Designing an antibody Fv against the small subunit of exodeoxyribonuclease 7

A surface that mixes hydrophobic and charged side chains poses a double problem: a binder must cover the nonpolar groups without leaving nearby charges buried and unpaired. This site on the exodeoxyribonuclease 7 small subunit of Corynebacterium durum is such a surface, mostly helical, with aliphatic and aromatic residues lying among glutamates, lysines and an arginine.

Target sequence: MNENAFPAVETLTYEAALAELIEIVKILELGQMGLDESLKYWERAEALSKRCEEHLAGARQRVETALGTDNGNDATT

Starting Fv: VH: EVQLVQSGAEVKKPGSSVKVSCKASGGTISNNPINWVRQAPGQGLEWMGGILAIIDTINYAQKFQGRVTITADESTSTAYMELSSLRSEDTAVYFCARVDLSWRRYIDIWGQGTMVTVSS VL: QSVLTQPPSASGTPGLRVTISCSGSSSYIVYYIINWYQHLPGTAPKLLIHSNNKRPSGVPDRFSGSKSGTSASLAISGLQSEDEADYYCAAPGGSLVTQVFGGGTKLTVL

Modelled complex:
Amino acid sequence: MNENAFPAVETLTYEAALAELIEIVKILELGQMGLDESLKYWERAEALSKRCEEHLAGARQRVETALGTDNGNDATT
Amino acid sequence: EVQLVQSGAEVKKPGSSVKVSCKASGGTISNNPINWVRQAPGQGLEWMGGILAIIDTINYAQKFQGRVTITADESTSTAYMELSSLRSEDTAVYFCARVDLSWRRYIDIWGQGTMVTVSS
Amino acid sequence: QSVLTQPPSASGTPGLRVTISCSGSSSYIVYYIINWYQHLPGTAPKLLIHSNNKRPSGVPDRFSGSKSGTSASLAISGLQSEDEADYYCAAPGGSLVTQVFGGGTKLTVL
């Protein structure tokens, strides 16, 4: 099942989180909601942005490991 | 006040396409999500896809990806759902539905439904 | 496949109370908002409860909704023969255009 219900942000793939974030930003930019609804969308957008950053940091780590940038020369722990 | 009025019943042969229209009377079509939901005989409600034209967003259920096309014409306040490569299993009543755009996103208006019968 | 689970059927006695449950089918999906729709065959579905427990204008007060954690419930008190229908829980999806429907519950009034 690839349908995205309002799940906990921690379960979203990068692509799902980014897609939802873009939609929310577009709707917020139109300015058609009251304050309470806008705040709920803002809170969700902030959490989605953080989730996207987590995915990107993980991907960067895997690329750095695969390229061996620190592995053979630094003996870091 | 706002009503969704759908096109009339259709009888189609397997392998053909159907295009169902959904006109908003007393309002616009582009400012709320418009969903397409069907019900085959003896089955539950099945979400097919939706469009929110004001932000150019369209999404389809994976089951229908590649066979369904959802569009909106803002000048006529009409949304369309086209389903291609029809099979007998596509015999169903097809509903359009308007979603309230608040955080709660419930369907507040349903069209009357369009019966599509696929038979040889 | 539905990610909201409802019993396929329920039955109740006129004048008494019946409840219909709705729960998430996967631990990775947490629905914050559950809406309920009534579907009389041959008609369009109708909004019955939105935002877990809010009754729109024109819906009798014998219909009520509740939600606790991952589980939601529709309750019908003073059950009437006209309440015989299909009942669906639904939740908004991640996309602004997406709805997730439960499988539906056929309510029979005996």

All structures and outcomes here come from computed predictions of the interface, not from measurements. Each chain is numbered sequentially; binder residues carry a VH or VL prefix, and unprefixed residues belong to the target.

At the start, CDR-H2 sets VH I54, VH I55 and VH T57 along the target helix bearing E23, K26, I27 and L30. CDR-H3 meets F6, E37, K40, Y41 and R44. In CDR-L3, VL S95 and VL L96 hydrogen-bond to E23, while VL Y28 of CDR-L1 reaches T11. Each candidate is built on the baseline, the best design so far, and compared with it.

When you put VH W103V/VL G93S into the binder, predicted affinity roughly holds, and the baseline stays. Valine keeps the tryptophan's packing against F6, K40 and Y41 and its backbone hydrogen bond to E37, but falls short of R44. VL G93 grazed A5 and F6, whereas serine makes no lasting contact. The salt bridge from VH R104 to E37 and the packing of VH R105 on F6 also disappear, so these interactions may be dispensable.

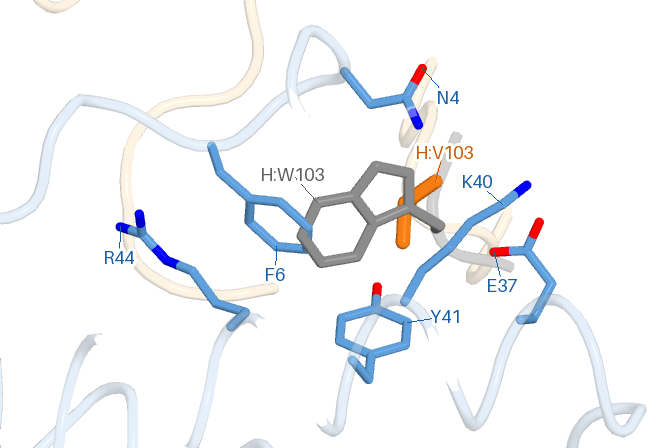
VH W103V, with the old side chain gray, the new one orange, and target residues including F6, E37, K40, Y41 and R44 blue. Throughout, dashed lines are the polar contacts of just the one model drawn; the description keeps to bonds found in a majority of the models.

Carrying VH I54R/VL G94S, the modelled complex appears less stable than the baseline. Arginine still lies against L30, but brings a charge to a hydrophobic contact. VL G94 skimmed F6 and E20, and serine skims E20 and E23. Either the charge or the loss of glycine's backbone freedom could be responsible.

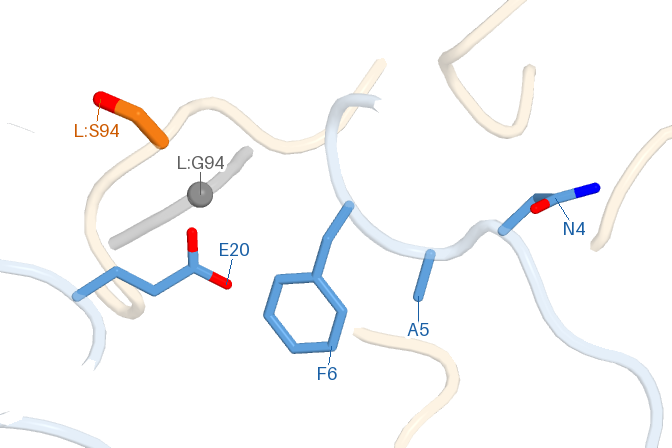
VL G94S with target N4, A5, F6 and E20.

On this prediction, VL Y31W/VL G94K would make binding weaker. The original residues only brush the target, VL Y31 at A5 and F6 and VL G94 at F6 and E20. The candidate cannot be placed reliably, so crowding by the larger side chains is only a conjecture.

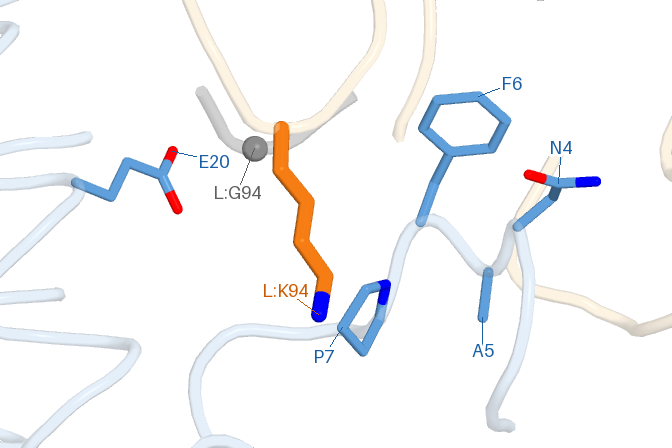
VL G94K with target A5, F6, P7 and E20.

Judged against the baseline, VH S102N/VL V30G confers essentially no change in predicted binding and is not kept. Asparagine exchanges serine's backbone hydrogen bond to Y41 for packing on E37, perhaps an even trade. Glycine gives up only the valine's faint contact with F6, P7 and A8.

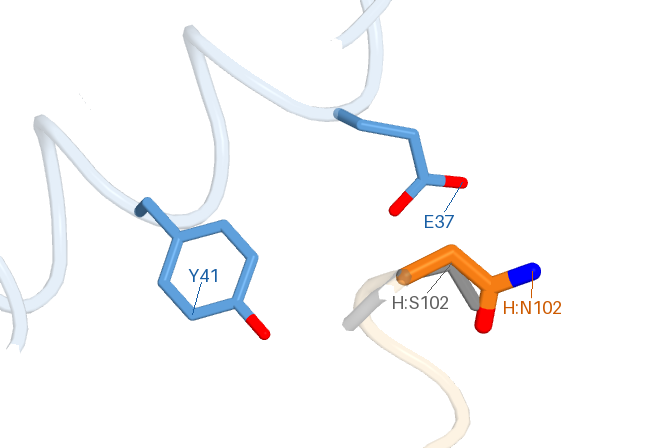
VH S102N with target E37 and Y41.

When you introduce VH I55Q/VL G94Q, predicted affinity falls sharply, and no dependable binding geometry emerges. VH I55 had packed against E23, K26 and I27, with a backbone hydrogen bond to K26. Polar glutamine probably suits I27 and the neighbouring methylene groups less well, though the added side chain at VL 94 may share the blame.

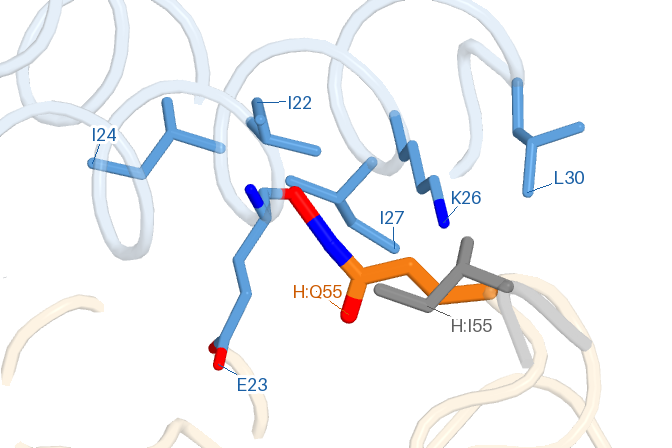
VH I55Q with target E23, K26, I27 and L30.

With VH R105N/VL V30L, the computed complex appears less stable than the baseline. VH R105 had rested on F6, and VL V30 lay at the fringe of F6, P7 and A8. Asparagine may be too short to cover the ring, but the new arrangement is too uncertain to tell.

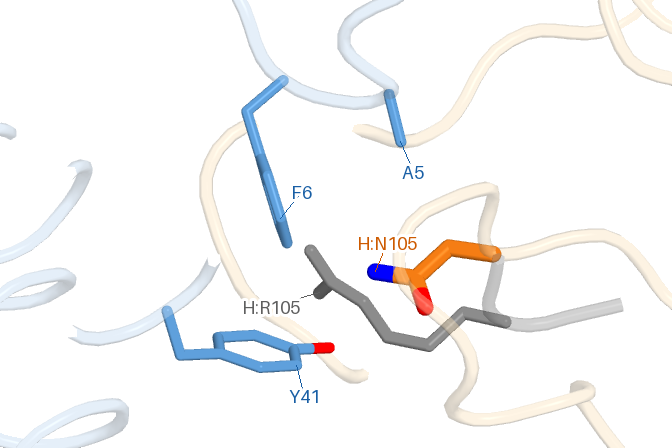
VH R105N with target A5, F6 and Y41.

On this prediction, VL Y31E/VL Y32L would make binding stronger, and the candidate becomes the baseline. Both tyrosines lightly touched F6, with VL Y31 also near A5, and neither replacement holds a steady contact. The contacts therefore do not explain the gain.

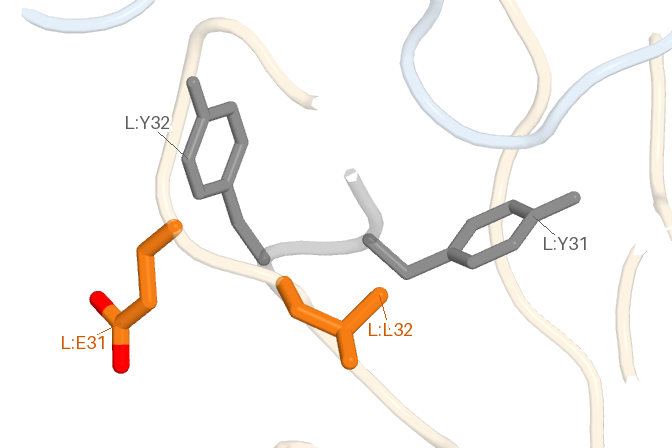
VL Y31E/VL Y32L, with the old binder laid onto the new pose and no target residue close enough to draw.

Judged against this baseline, VH L101Q/VL V30G confers greatly diminished predicted binding, with no credible placement on the target. VH L101 had packed on I27 and hydrogen-bonded to Y41 through its backbone, while VL V30 had no regular partner. Since VL V30G was tolerated in an earlier pair, a polar amide beside I27 is the likelier cause.

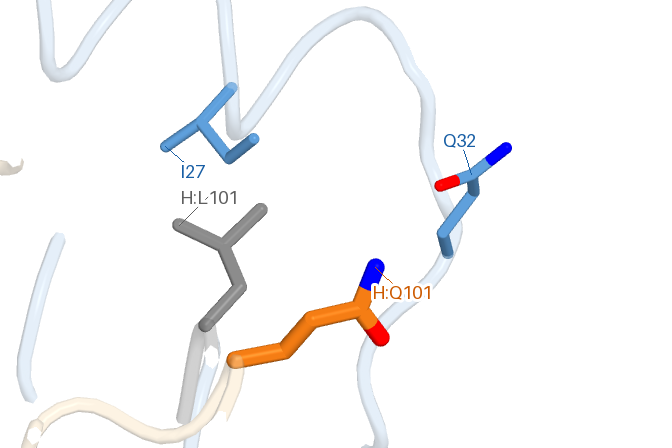
VH L101Q with target I27 and Q32.

When you put VL I33G/VL G93E into the binder, predicted affinity rises, and both substitutions are carried forward. VL I33 had packed on F6, and VL G93 had grazed the stretch from N4 to P7; neither new residue engages the target steadily. Instead the binder shifts, so that VL E31 packs on F6 and forms a salt bridge with R44, while VH R104 loses its bridge to E37. Removing the isoleucine may make room for the glutamate installed earlier, although the effects of the two substitutions cannot be separated.

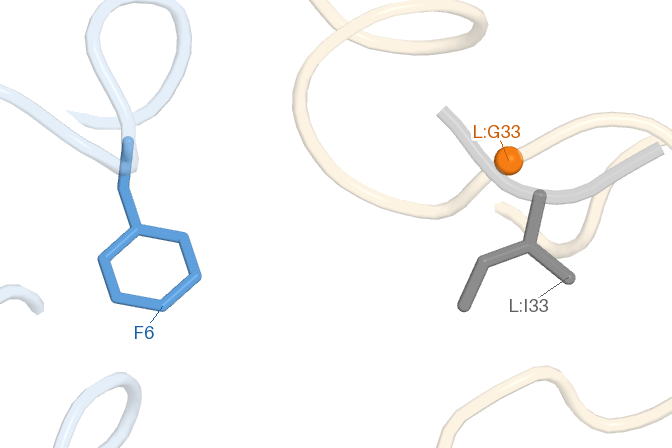
VL I33G with target F6.

Carrying VH R105T/VL E31S, the modelled complex appears far less stable than the baseline, and its geometry is unresolved. In the baseline, VL E31 packs against F6, P7 and A8, hydrogen-bonds to the A8 backbone and pairs with R44, while VH R105 hydrogen-bonds to Y41. Short, neutral hydroxyl side chains cannot supply a salt bridge and probably lack the reach for the rest.

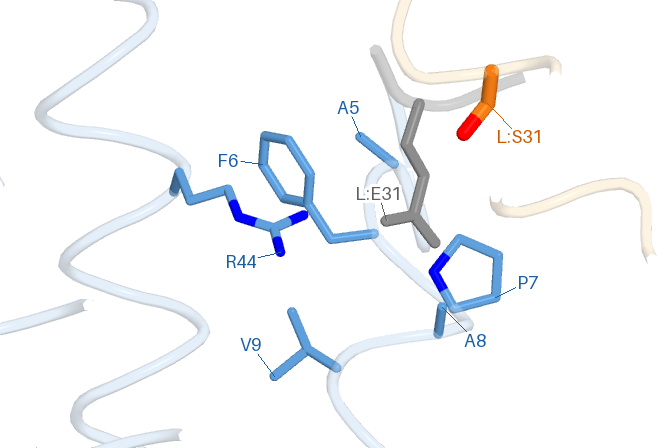
VL E31S laid onto the earlier design's pose, with target F6, P7, A8 and R44.

On this prediction, VH S102E/VH R105K would make binding much weaker. Both original residues hydrogen-bond to Y41, the serine through its backbone. Glutamate might repel E37, and lysine retains arginine's charge without its hydrogen-bonding geometry, but there is no trustworthy structure in which to check either idea.

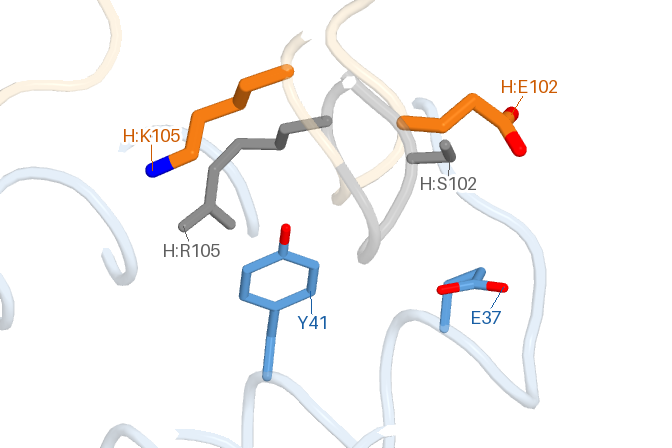
VH S102E/VH R105K with target E37 and Y41.

Set against the baseline, VH I55F/VL L32M confers much poorer predicted binding and leaves the docking uncertain. VL L32 merely brushed R44, whereas VH I55 fitted against E23, K26 and I27. Taken with the glutamine candidate, this suggests that VH 55 needs the right shape as well as hydrophobicity, though neither substitution is tested alone.

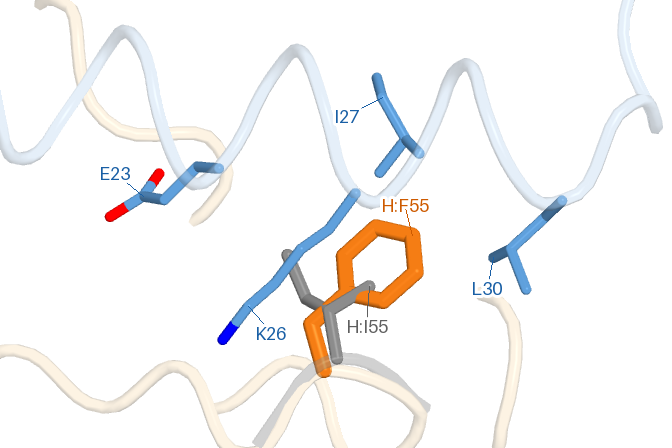
VH I55F laid onto the earlier design's pose, with target E23, K26, I27 and L30.

When you introduce VH S102M/VL L32Y, predicted affinity drops steeply. Methionine loses serine's backbone hydrogen bond and only grazes Y41, while tyrosine packs on L12 in place of leucine's slight contact with R44. The binder moves, pairing VH R105 with E20 and bringing VL E31 against T11. However, VH I55 loses its backbone bond to K26, and VH W103 loses both its bond to E37 and its packing on R44. The new contacts apparently cannot repay the disruption of the old ones.

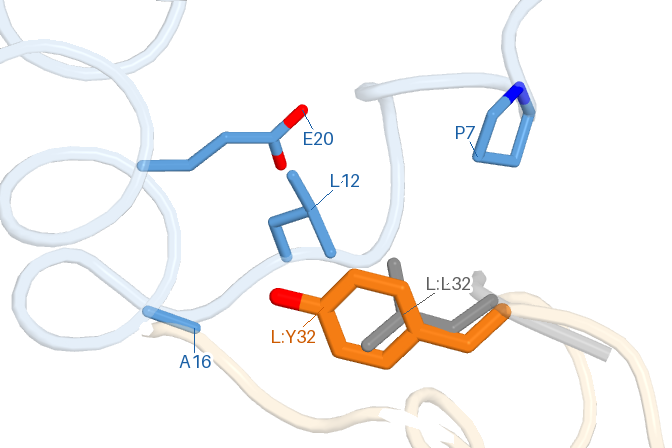
VL L32Y with target P7, L12, A16 and E20, the old binder laid onto the new pose.

With VH L101Q/VL E31Y, the computed complex appears far less stable than the baseline, and no reliable orientation is found. VH L101 had supplied a backbone hydrogen bond to Y41, and VL E31 had linked F6, P7 and A8 with R44. Tyrosine cannot reproduce that salt bridge, and glutamine again replaces a hydrophobic residue, so both may contribute.

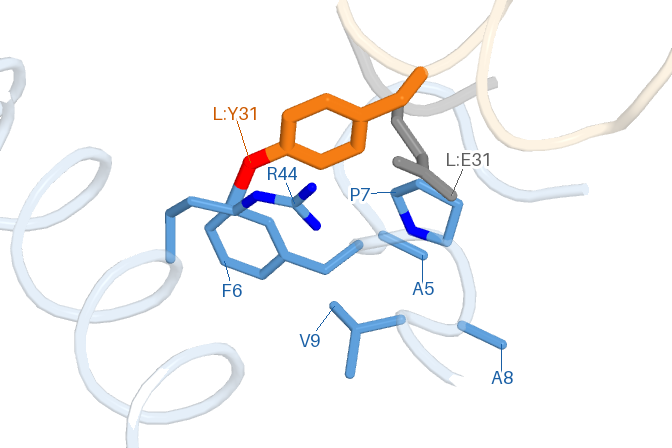
VL E31Y with target F6, P7, A8 and R44.

On this prediction, VH I54M/VL E31Y would make binding weaker. Methionine preserves the packing on L30. Tyrosine lies against A5, F6 and P7 but lacks the hydrogen bond to A8 and the salt bridge to R44, suggesting that packing alone does not replace the carboxylate. The milder loss also hints that VH L101Q added to the previous candidate's deficit.

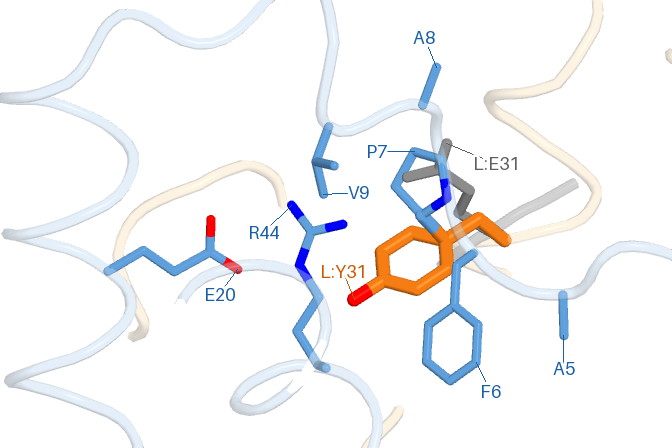
VL E31Y with target A5, F6, P7, A8, E20 and R44.

Judged against the baseline, VL Y28N/VL V30G confers improved predicted binding and is adopted. VL Y28 has by now lost its initial contact with T11, and neither position steadily touches the target before or after substitution. An effect on the conformation of CDR-L1 around VL E31 is conceivable, but the contacts offer no explanation.

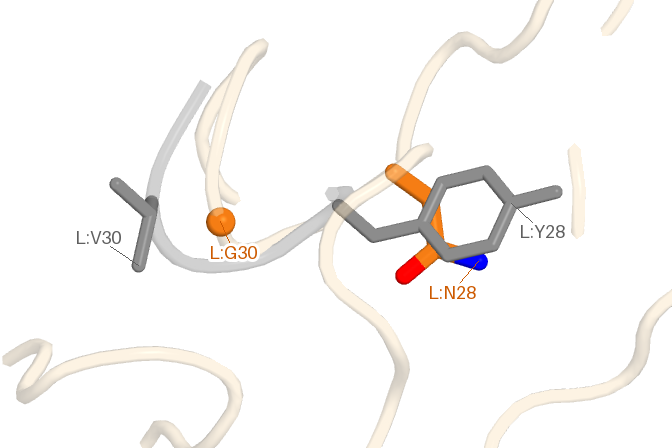
VL Y28N/VL V30G, with no target residue close enough to draw.

When you put VH S102G/VL L96F into the binder, predicted affinity falls a long way. Glycine keeps the backbone bond to Y41 but loses serine's packing on E37. Phenylalanine adds I24 to leucine's contacts with E23, I27 and Y41, yet forfeits the backbone bond to E23. Elsewhere, VH T57 leaves E23, VH W103 leaves F6, VH R105 loses its hydrogen bond to Y41, and VH R104 approaches the like charge of K40. A bulkier ring, a looser CDR-H3 or both may unsettle the wider interface.

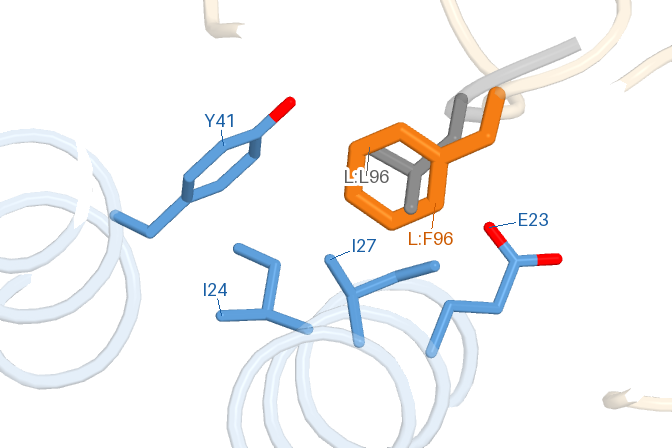
VL L96F with target E23, I24, I27 and Y41.

The best design overall carries VL Y28N/VL V30G/VL Y31E/VL Y32L/VL I33G/VL G93E, with VH unchanged. It is predicted to bind far better than the starting Fv, and its interface is modelled with confidence.

Final Fv: VH: EVQLVQSGAEVKKPGSSVKVSCKASGGTISNNPINWVRQAPGQGLEWMGGILAIIDTINYAQKFQGRVTITADESTSTAYMELSSLRSEDTAVYFCARVDLSWRRYIDIWGQGTMVTVSS VL: QSVLTQPPSASGTPGLRVTISCSGSSSNIGELGINWYQHLPGTAPKLLIHSNNKRPSGVPDRFSGSKSGTSASLAISGLQSEDEADYYCAAPEGSLVTQVFGGGTKLTVL

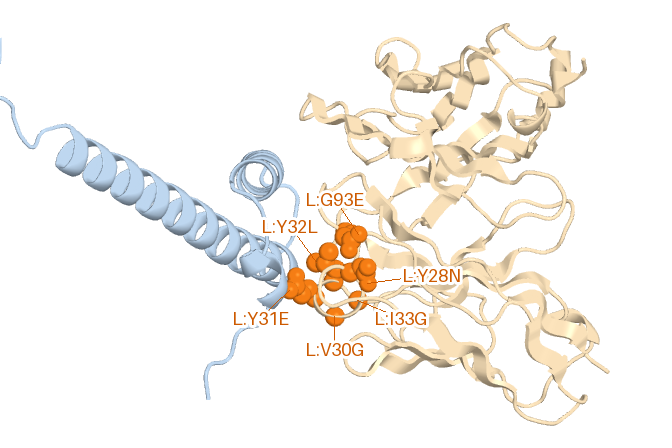
The whole final complex, with the target pale blue, the binder pale orange and side chains that differ from the start as orange spheres.

For this target, the predictions favor aliphatic packing secured by hydrogen bonds. VH I54 covers L30, and VH I55, VH L101 and VL L96 gather around I27, while the small polar VH T57 and VL S95 meet E23. The backbones of VH L101 and VH S102 join VH R105 in hydrogen-bonding to Y41. VH 103 supplies a hydrophobic group against F6, K40 and Y41, with valine apparently tolerated in place of tryptophan, and VH 102 suits a small polar residue, serine or asparagine. In CDR-L1, the predictions favor glutamate at VL 31, reaching R44 and the A8 backbone, flanked by smaller side chains than the starting loop provides.

They disfavor polar or aromatic replacements in the aliphatic cluster, any tested exchange of VH I54 or VH R105, long side chains or glycine at VH 102, a side chain at VL 94, and loss of the VL 31 carboxylate. Because every substitution is tested with a partner, each of these preferences remains an inference.